This site asks a binder to handle grease and charge at once. On the target, a putative pterin-4-alpha-carbinolamine dehydratase, aromatic side chains sit among glutamates and arginines, so covering the nonpolar surface also means finding partners for nearby charges. All structures and effects described here are a model's predictions, plausible but untested.

The target sequence is: MSPLADGEVAAELARTPGWKRSGQAIERTYRFEDFKEAMIFVNRVAWVAERAGHHPDVTIHYNEVTLSVWTHSDGGLTQKDFSLARSIDRPSTS

The starting nanobody is: QVQLVESGGGLVQAEGSLRLSCLVSGDVASLNNIGWYRQAPGKQREFVARILLDGTIKYADSVRGRFTISKDNSKKTLYLQMGSLQPEDTAVYYCRLLDSRDYWGQGTQVTVSS

Predicted complex (target, then binder):
């Protein structure tokens, strides 16, 4: 499987607000009122990732969470990375 | 470069109403994780109303039922409709956006006269 070309990455980023390319990955940093809110978000990310079968790297600094996503098996960015990012950012309906 | 500009503050009679606006400019992901805080003279800054990242709305107990937070995504504007205003609502009201960074507006003064 081949990663997306640079033009395709740019197009996907345009449809994925808040995310930016960082090396081989796309990243987004989220800030919260406190540690509790950050951890609630991280747990929701865990559920979304498990459902998608695709997982981000998660870095937690107190009230700050950074998600980093790329497709290791394909050596770059794929549609799965952007689909996951958008799923994580979709508001809750329940 | 993200900026938040509050407007709509002023002097209002007790039991009156006021609507605050916060115009968000710059490259922002969404108008979620955004809210209103206030600081009265001699007091610590306190939470008033927030739209959380997931879209859930929270209010401080002291304003529940009197204030309504809302937004217009097309205008990139957050609102606070304040009703049944009392002298203890007198404060500088700040807009705050928690995006990749913690952004604050410069504040708008609300003064409620008896």
């Amino acid at each position: 499987m081949s990663p997306l070309a640079d033009g395709e990455v740019a197009a996907e980023l345009a449809r994925t607000p808040g995310w930016k390319r960082s090396g081989q990955a796309i990243e987004r940093t989220y800030r919260f009122e406190d540690f509790k809110e950050a951890m609630i978000f991280v747990n929701r990310v865990a559920w979304v990732a498990e459902r998608a079968g695709h997982h981000p790297d998660v870095t937690i600094h107190y009230n700050e969470v950074t998600l980093s996503v790329w497709t290791h098996s394909d050596g770059g960015l794929t549609q799965k990375d952007f689909s996951l990012a958008r799923s994580i950012d979709r508001p809750s309906t329940s | 470069q993200v900026q938040l500009v509050e407007s709509g503050g002023g002097l209002v009679q007790a039991e009156g109403s006021l609507r605050l606006s916060c115009l968000v400019s710059g490259d922002v992901a969404s108008l979620n994780n955004i809210g209103w805080y206030r600081q009265a003279p001699g007091k610590q800054r306190e939470f008033v109303a927030r739209i959380l990242l997931d879209g859930t709305i929270k209010y401080a107990d002291s304003v529940r039922g009197r204030f309504t937070i809302s937004k217009d995504n097309s205008k990139k504007t957050l609102y606070l409709q304040m009703g049944s205003l009392q002298p203890e609502d007198t404060a500088v009201y700040y807009c705050r956006l928690l995006d990749s960074r913690d952004y604050w507006g410069q504040g708008t003064q609300v003064t409620v006269s008896s």

Numbering runs sequentially along each chain, with no antibody scheme. Mutations are always in the binder, and the incumbent is the best design so far.

At the start, binder Leu53 in CDR2 rests against target Tyr30, Phe32 and Phe41. Binder Arg50 pairs with target Glu37, while framework Tyr37 and CDR3 Arg96 engage target Glu33. Also in CDR3, Leu98 lies against target Arg31 and Phe32, and Asp99 forms a salt bridge to target Arg28 and a backbone hydrogen bond to target Arg31.

Grafting Ser30Glu and Leu52Ser onto the starting design greatly loosens its predicted grip. Ser30 in CDR1 has no steady contact, and Leu52 in CDR2 only grazes target Glu37. The variant has no reliable pose, and such sparse contacts don't explain the loss.

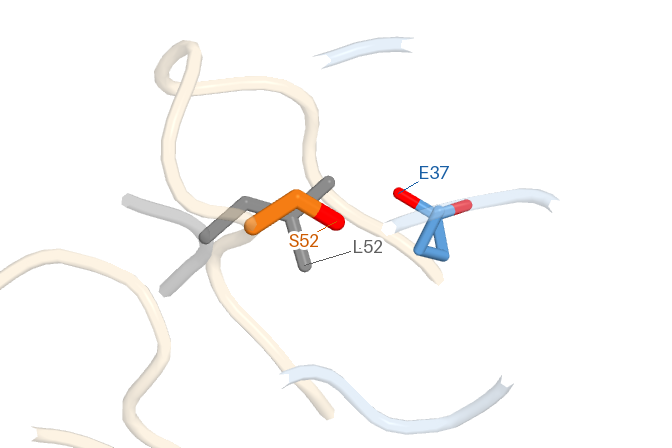
Leu52Ser beside target Glu37, with the old side chain in gray, the new one in orange and target residues in blue. Only one of the repeated predictions is pictured each time, with dashes for its possible hydrogen bonds; the discussion ignores those that don't recur across predictions.

With Asp54Glu in CDR2 and Ser100Thr in CDR3, predicted affinity falls. Asp54 skims target Pro91 and Ser92, whereas the longer glutamate lies against target Arg44. Position 100 goes from brushing target Thr29 and Arg31 to a backbone hydrogen bond with Arg31. Both look like gains, so the contacts leave this result unexplained.

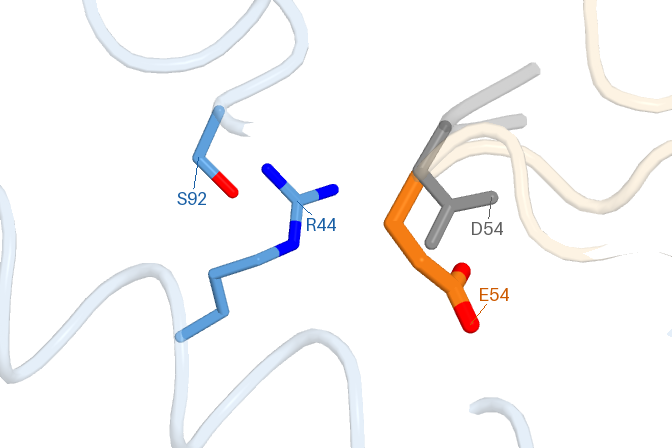
Asp54Glu with target Arg44 and Ser92.

When Leu53Phe and Ser100Asp are introduced, modelled binding improves. Phe53 keeps target Phe32 and Phe41, trading Tyr30 for Ile40, and binder Leu98 gains contact with target Glu33. Asp100 stays peripheral, much like the serine. A broad ring plausibly suits this aromatic patch, though the two mutations aren't separated. Both carry forward.

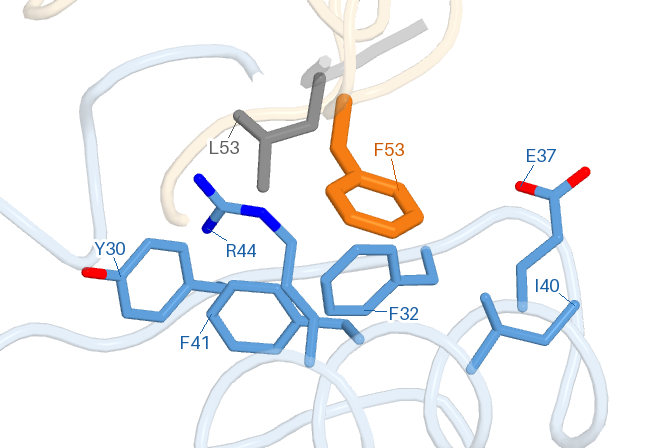
Leu53Phe among target Tyr30, Phe32, Ile40 and Phe41.

Here is the binder carrying Leu31Ile and Arg96Lys, which is predicted to outperform the incumbent. Position 31 in CDR1 has no steady contact either way, and lysine preserves the salt bridge to target Glu33. The differences lie elsewhere: binder Ser30 and Asn32 settle against target Pro91, Asn32 hydrogen-bonds to the backbone of target Arg90, and Phe53 leaves target Ile40. CDR1 may be seating better, and both mutations stay.

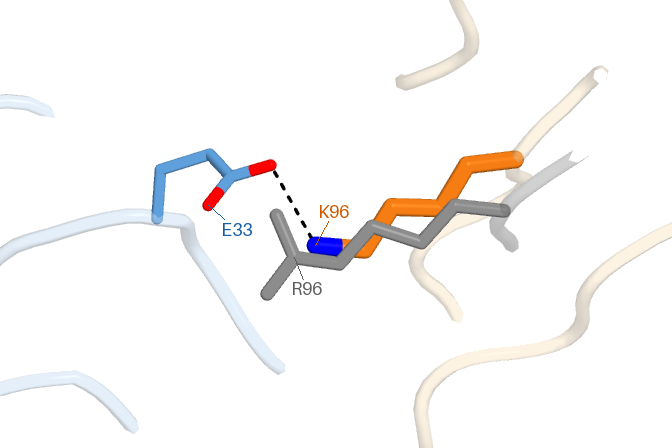
Arg96Lys beside target Glu33.

Adding Asp54Glu and Arg101Gly sharply weakens the predicted hold, leaving no trustworthy pose. In the incumbent, Asp54 only skims target Ile40, Arg44 and Ser92, and Arg101 in CDR3 brushes target Arg31. Glycine could make the loop too flexible, but the contacts offer no explanation.

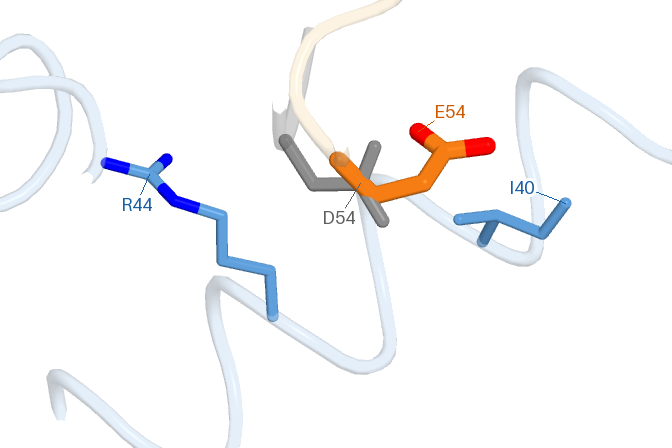
Asp54Glu with target Ile40 and Arg44.

Through Asp54Glu and Asp102Glu, computed affinity rises. Glu54 just reaches target Ser92, and position 102 in CDR3 gives up a salt bridge to target Arg31 for a glancing contact. CDR1 also loses contacts with target Asp89, Arg90 and Pro91, so the gain has no visible cause. Still, Glu54 is evidently tolerable, which casts suspicion on Arg101Gly in the previous design. This becomes the incumbent.

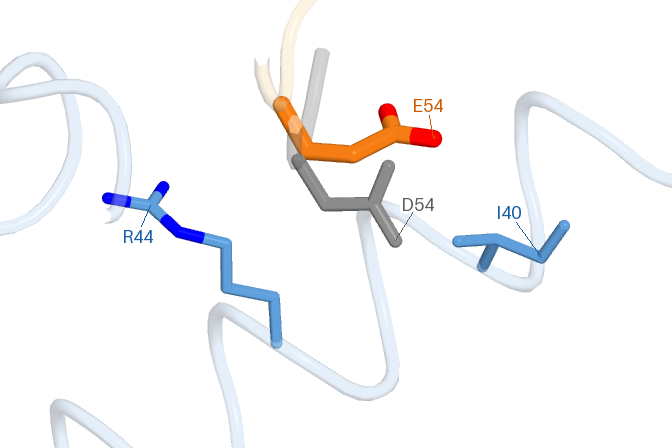
Asp54Glu near target Ile40 and Arg44.

When Phe53Leu and Glu102Asp go in, predicted binding is much weaker, with no dependable pose. The incumbent's Phe53 now sits against target Tyr30 and Phe41, while Glu102 grazes target Arg31. Leucine may fill the aromatic patch less well. Both mutations restore starting residues, so their effect seems to depend on context.

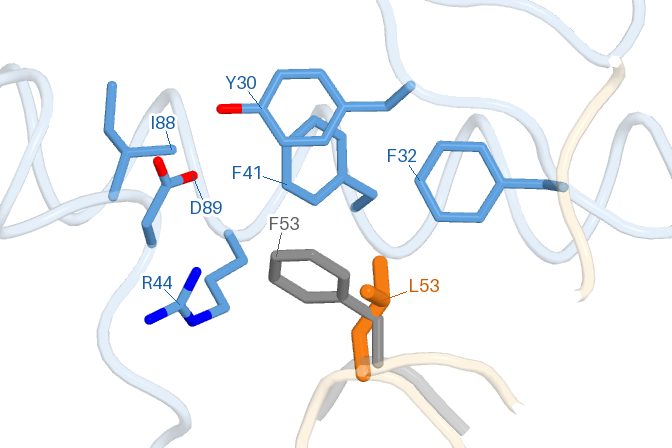
Phe53Leu, laid onto the incumbent's pose, near target Tyr30, Phe32 and Phe41.

A binder bearing Ser30Glu and Lys96Arg roughly matches the incumbent in predicted binding. Position 30 shifts from grazing target Arg28 to grazing Asp89. Arg96 keeps the bridge to target Glu33, but binder Tyr37 and Arg50 lose that partner. Possibly in compensation, binder Asp27 gains contacts with target Pro17 and Gly18, and binder Asn33 hydrogen-bonds to the backbone of target Arg31. The incumbent stays.

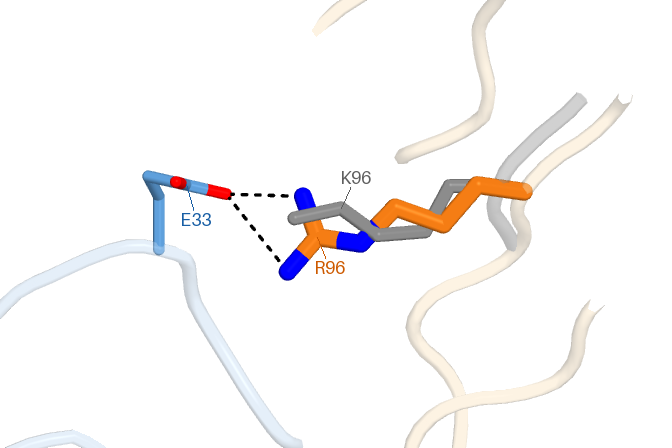
Lys96Arg with target Glu33.

Grafting on Asp27Glu and Lys96Arg leaves the predicted grip about the same. Neither acid at CDR1 position 27 makes steady contact. Again Arg96 holds target Glu33 while binder Tyr37 and Arg50 lose their polar bonds to it. The arrangement around that carboxylate appears somewhat adaptable, and neither mutation is kept.

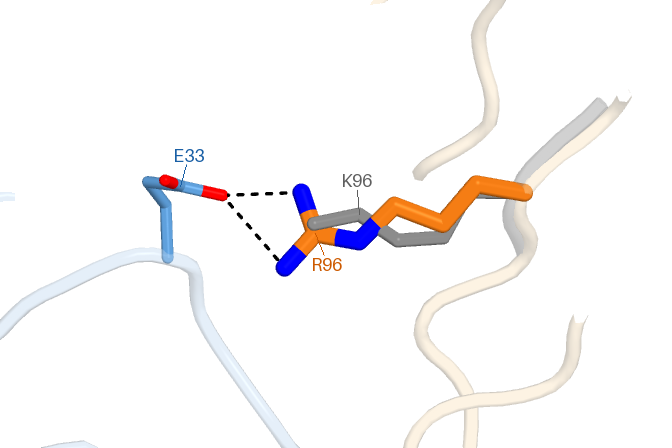
Lys96Arg and target Glu33.

With Arg50Glu and Asp100Asn, predicted affinity drops steeply and no convincing pose emerges. The incumbent's Arg50 bridges target Glu33 and Glu37, whereas Asp100 only brushes target Thr29 and Arg31. Putting a negative charge between two carboxylates is the likelier culprit.

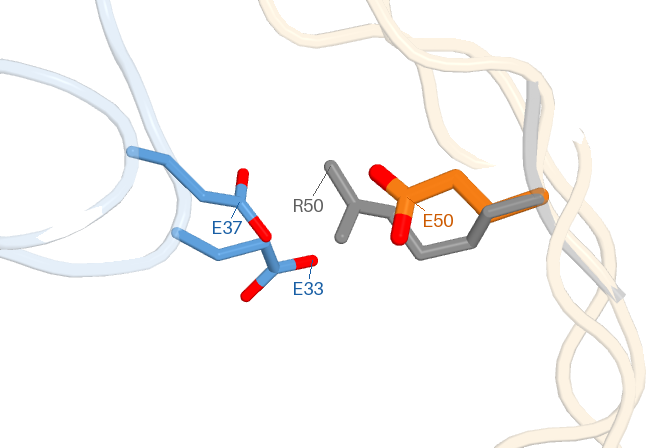
Arg50Glu, laid onto the incumbent's pose, with target Glu33 and Glu37.

Once Phe53Leu and Arg101Leu are introduced, modelled binding is far weaker, again without a credible pose. This removes the ring against target Tyr30 and Phe41, along with an arginine that hardly touches target Arg31. Each position has featured in an earlier loss, so either could be responsible.

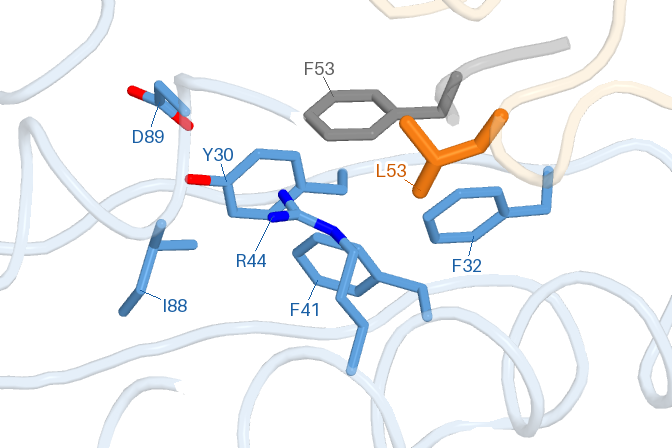
Phe53Leu near target Tyr30, Phe32 and Phe41.

The design carrying Asn33Val and Arg50Lys is predicted to fall far short of the incumbent. Val33 in CDR1 presses on target Phe32, where asparagine only skimmed Arg31 and Phe32. Lys50 retains target Glu37 but loses Glu33. Arginine's broad guanidinium probably spans two acids better than a single amine can, though the valine may also cost something.

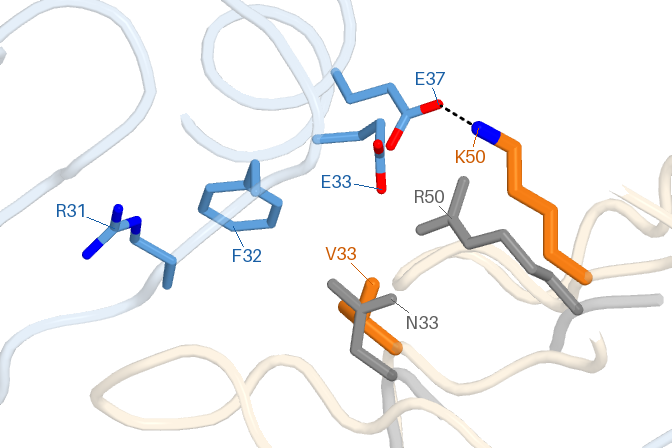
Arg50Lys and Asn33Val with target Arg31, Phe32, Glu33 and Glu37.

Putting Asp100Phe and Arg101Ser onto the incumbent greatly loosens its expected grip, and the pose becomes uncertain. Both original residues only graze target Arg31, with Asp100 also near Thr29. Glycine, leucine and serine at 101 have now all accompanied large losses. The arginine may support CDR3 itself, although it is never mutated alone.

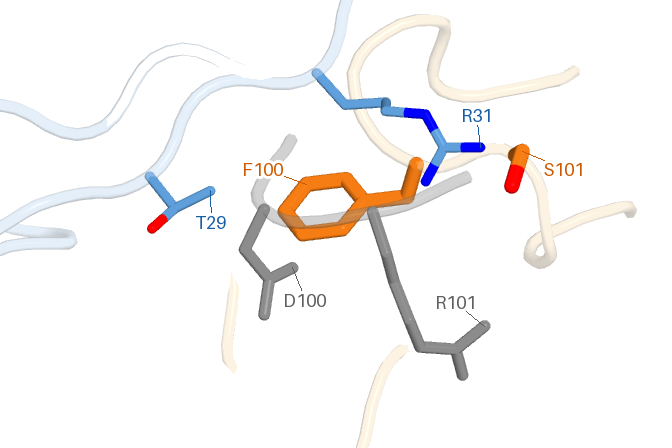
Asp100Phe and Arg101Ser, laid onto the incumbent's pose, near target Thr29 and Arg31.

Under Ser30Met and Phe53Asp, computed affinity plunges, with no reliable pose. Ser30 merely brushes target Arg28, but Phe53 covers target Tyr30 and Phe41. A small, charged aspartate would lose that packing and be costly to bury, making it the stronger suspect.

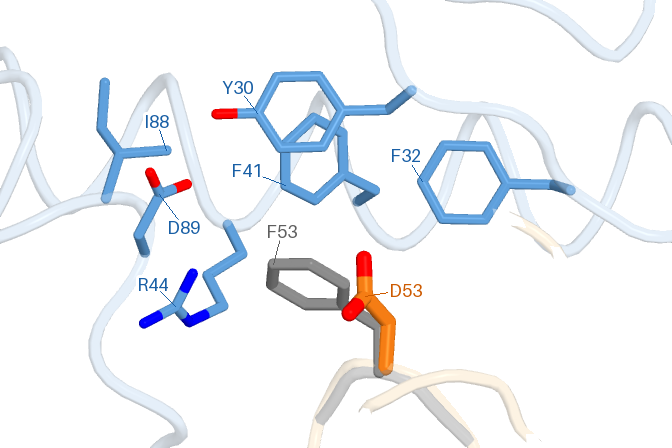
Phe53Asp, laid onto the incumbent's pose, near target Tyr30, Phe32 and Phe41.

When Glu54Asp and Leu98Ala are made, predicted binding weakens. Position 54 moves from skimming target Ser92 to lying against Arg44. Leu98 covers target Arg31, Phe32 and Glu33, while alanine scarcely reaches Arg31, and binder Tyr37 and Arg50 lose their bonds to target Glu33. CDR1 gains contacts with target Gly18, Asp89 and Pro91, apparently too little to replace the central packing.

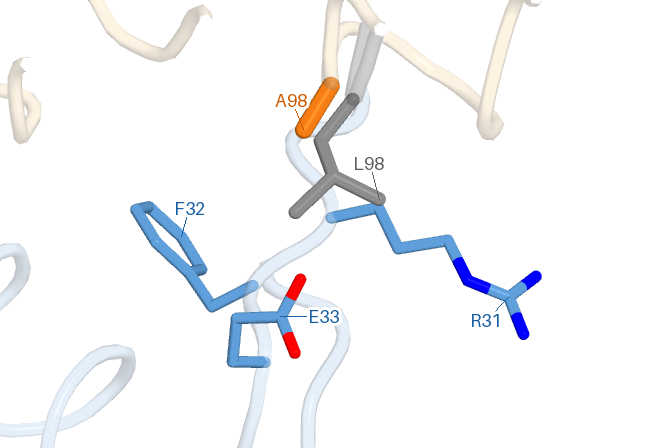
Leu98Ala with target Arg31, Phe32 and Glu33.

Here the binder carries Leu52Gln and Phe53Leu, and is predicted to underperform the incumbent. Gln52 turns a packing contact with target Glu37 into a hydrogen bond. Leu53 touches target Phe32 and Phe41, where the ring touched Tyr30 and Phe41. Every return to leucine accompanies a loss, which suggests a preference for phenylalanine.

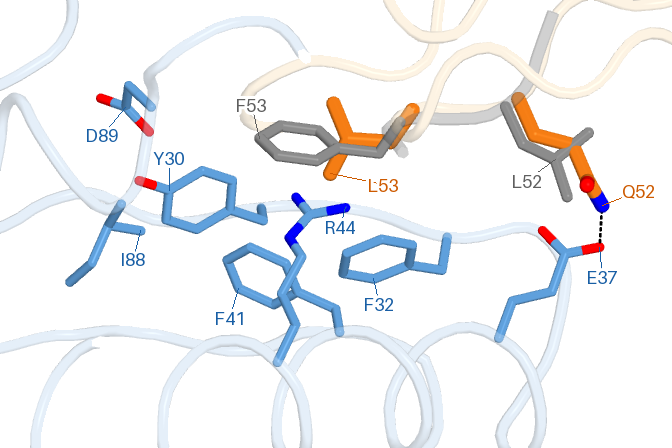
Phe53Leu and Leu52Gln near target Tyr30, Phe32, Glu37 and Phe41.

The best design overall combines Leu31Ile, Leu53Phe, Asp54Glu, Arg96Lys, Ser100Asp and Asp102Glu. It is predicted to bind far better than the start, with moderate confidence in the interface.

Its sequence is: QVQLVESGGGLVQAEGSLRLSCLVSGDVASINNIGWYRQAPGKQREFVARILFEGTIKYADSVRGRFTISKDNSKKTLYLQMGSLQPEDTAVYYCKLLDDREYWGQGTQVTVSS

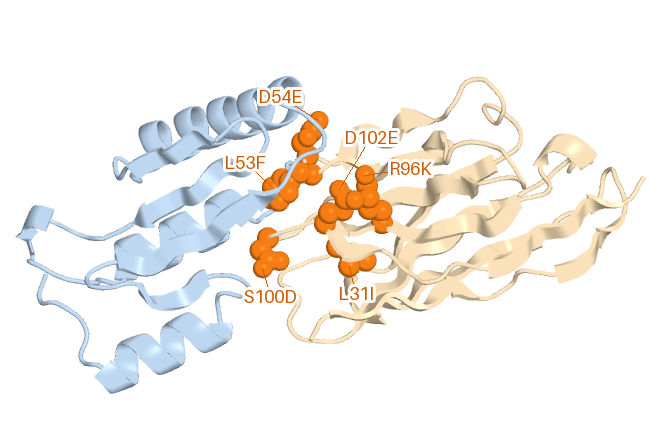
The final complex, with the target pale blue, the binder pale orange and side chains that differ from the start as orange spheres.

The predictions favor nonpolar packing flanked by matched charges. On the binder, that means an aromatic ring at 53 against target Tyr30 and Phe41, and leucine's bulk at 98 over target Arg31, Phe32 and Glu33. Target Glu33 and Glu37 are best served by arginine at 50, with lysine or arginine at 96 and binder Tyr37 alongside. Binder Asp99 pairs with target Arg28 and Leu52 rests on target Glu37, while binder Ala29 and Asn32 hold the rim at target Pro17, Asp89 and Pro91.

The predictions argue against acids at 50 or 53, shrinking 98 and replacing Arg101, although each of those lessons comes from paired mutations. They also caution against trusting a new hydrogen bond or rim contact, since several designs gain one and still fare worse.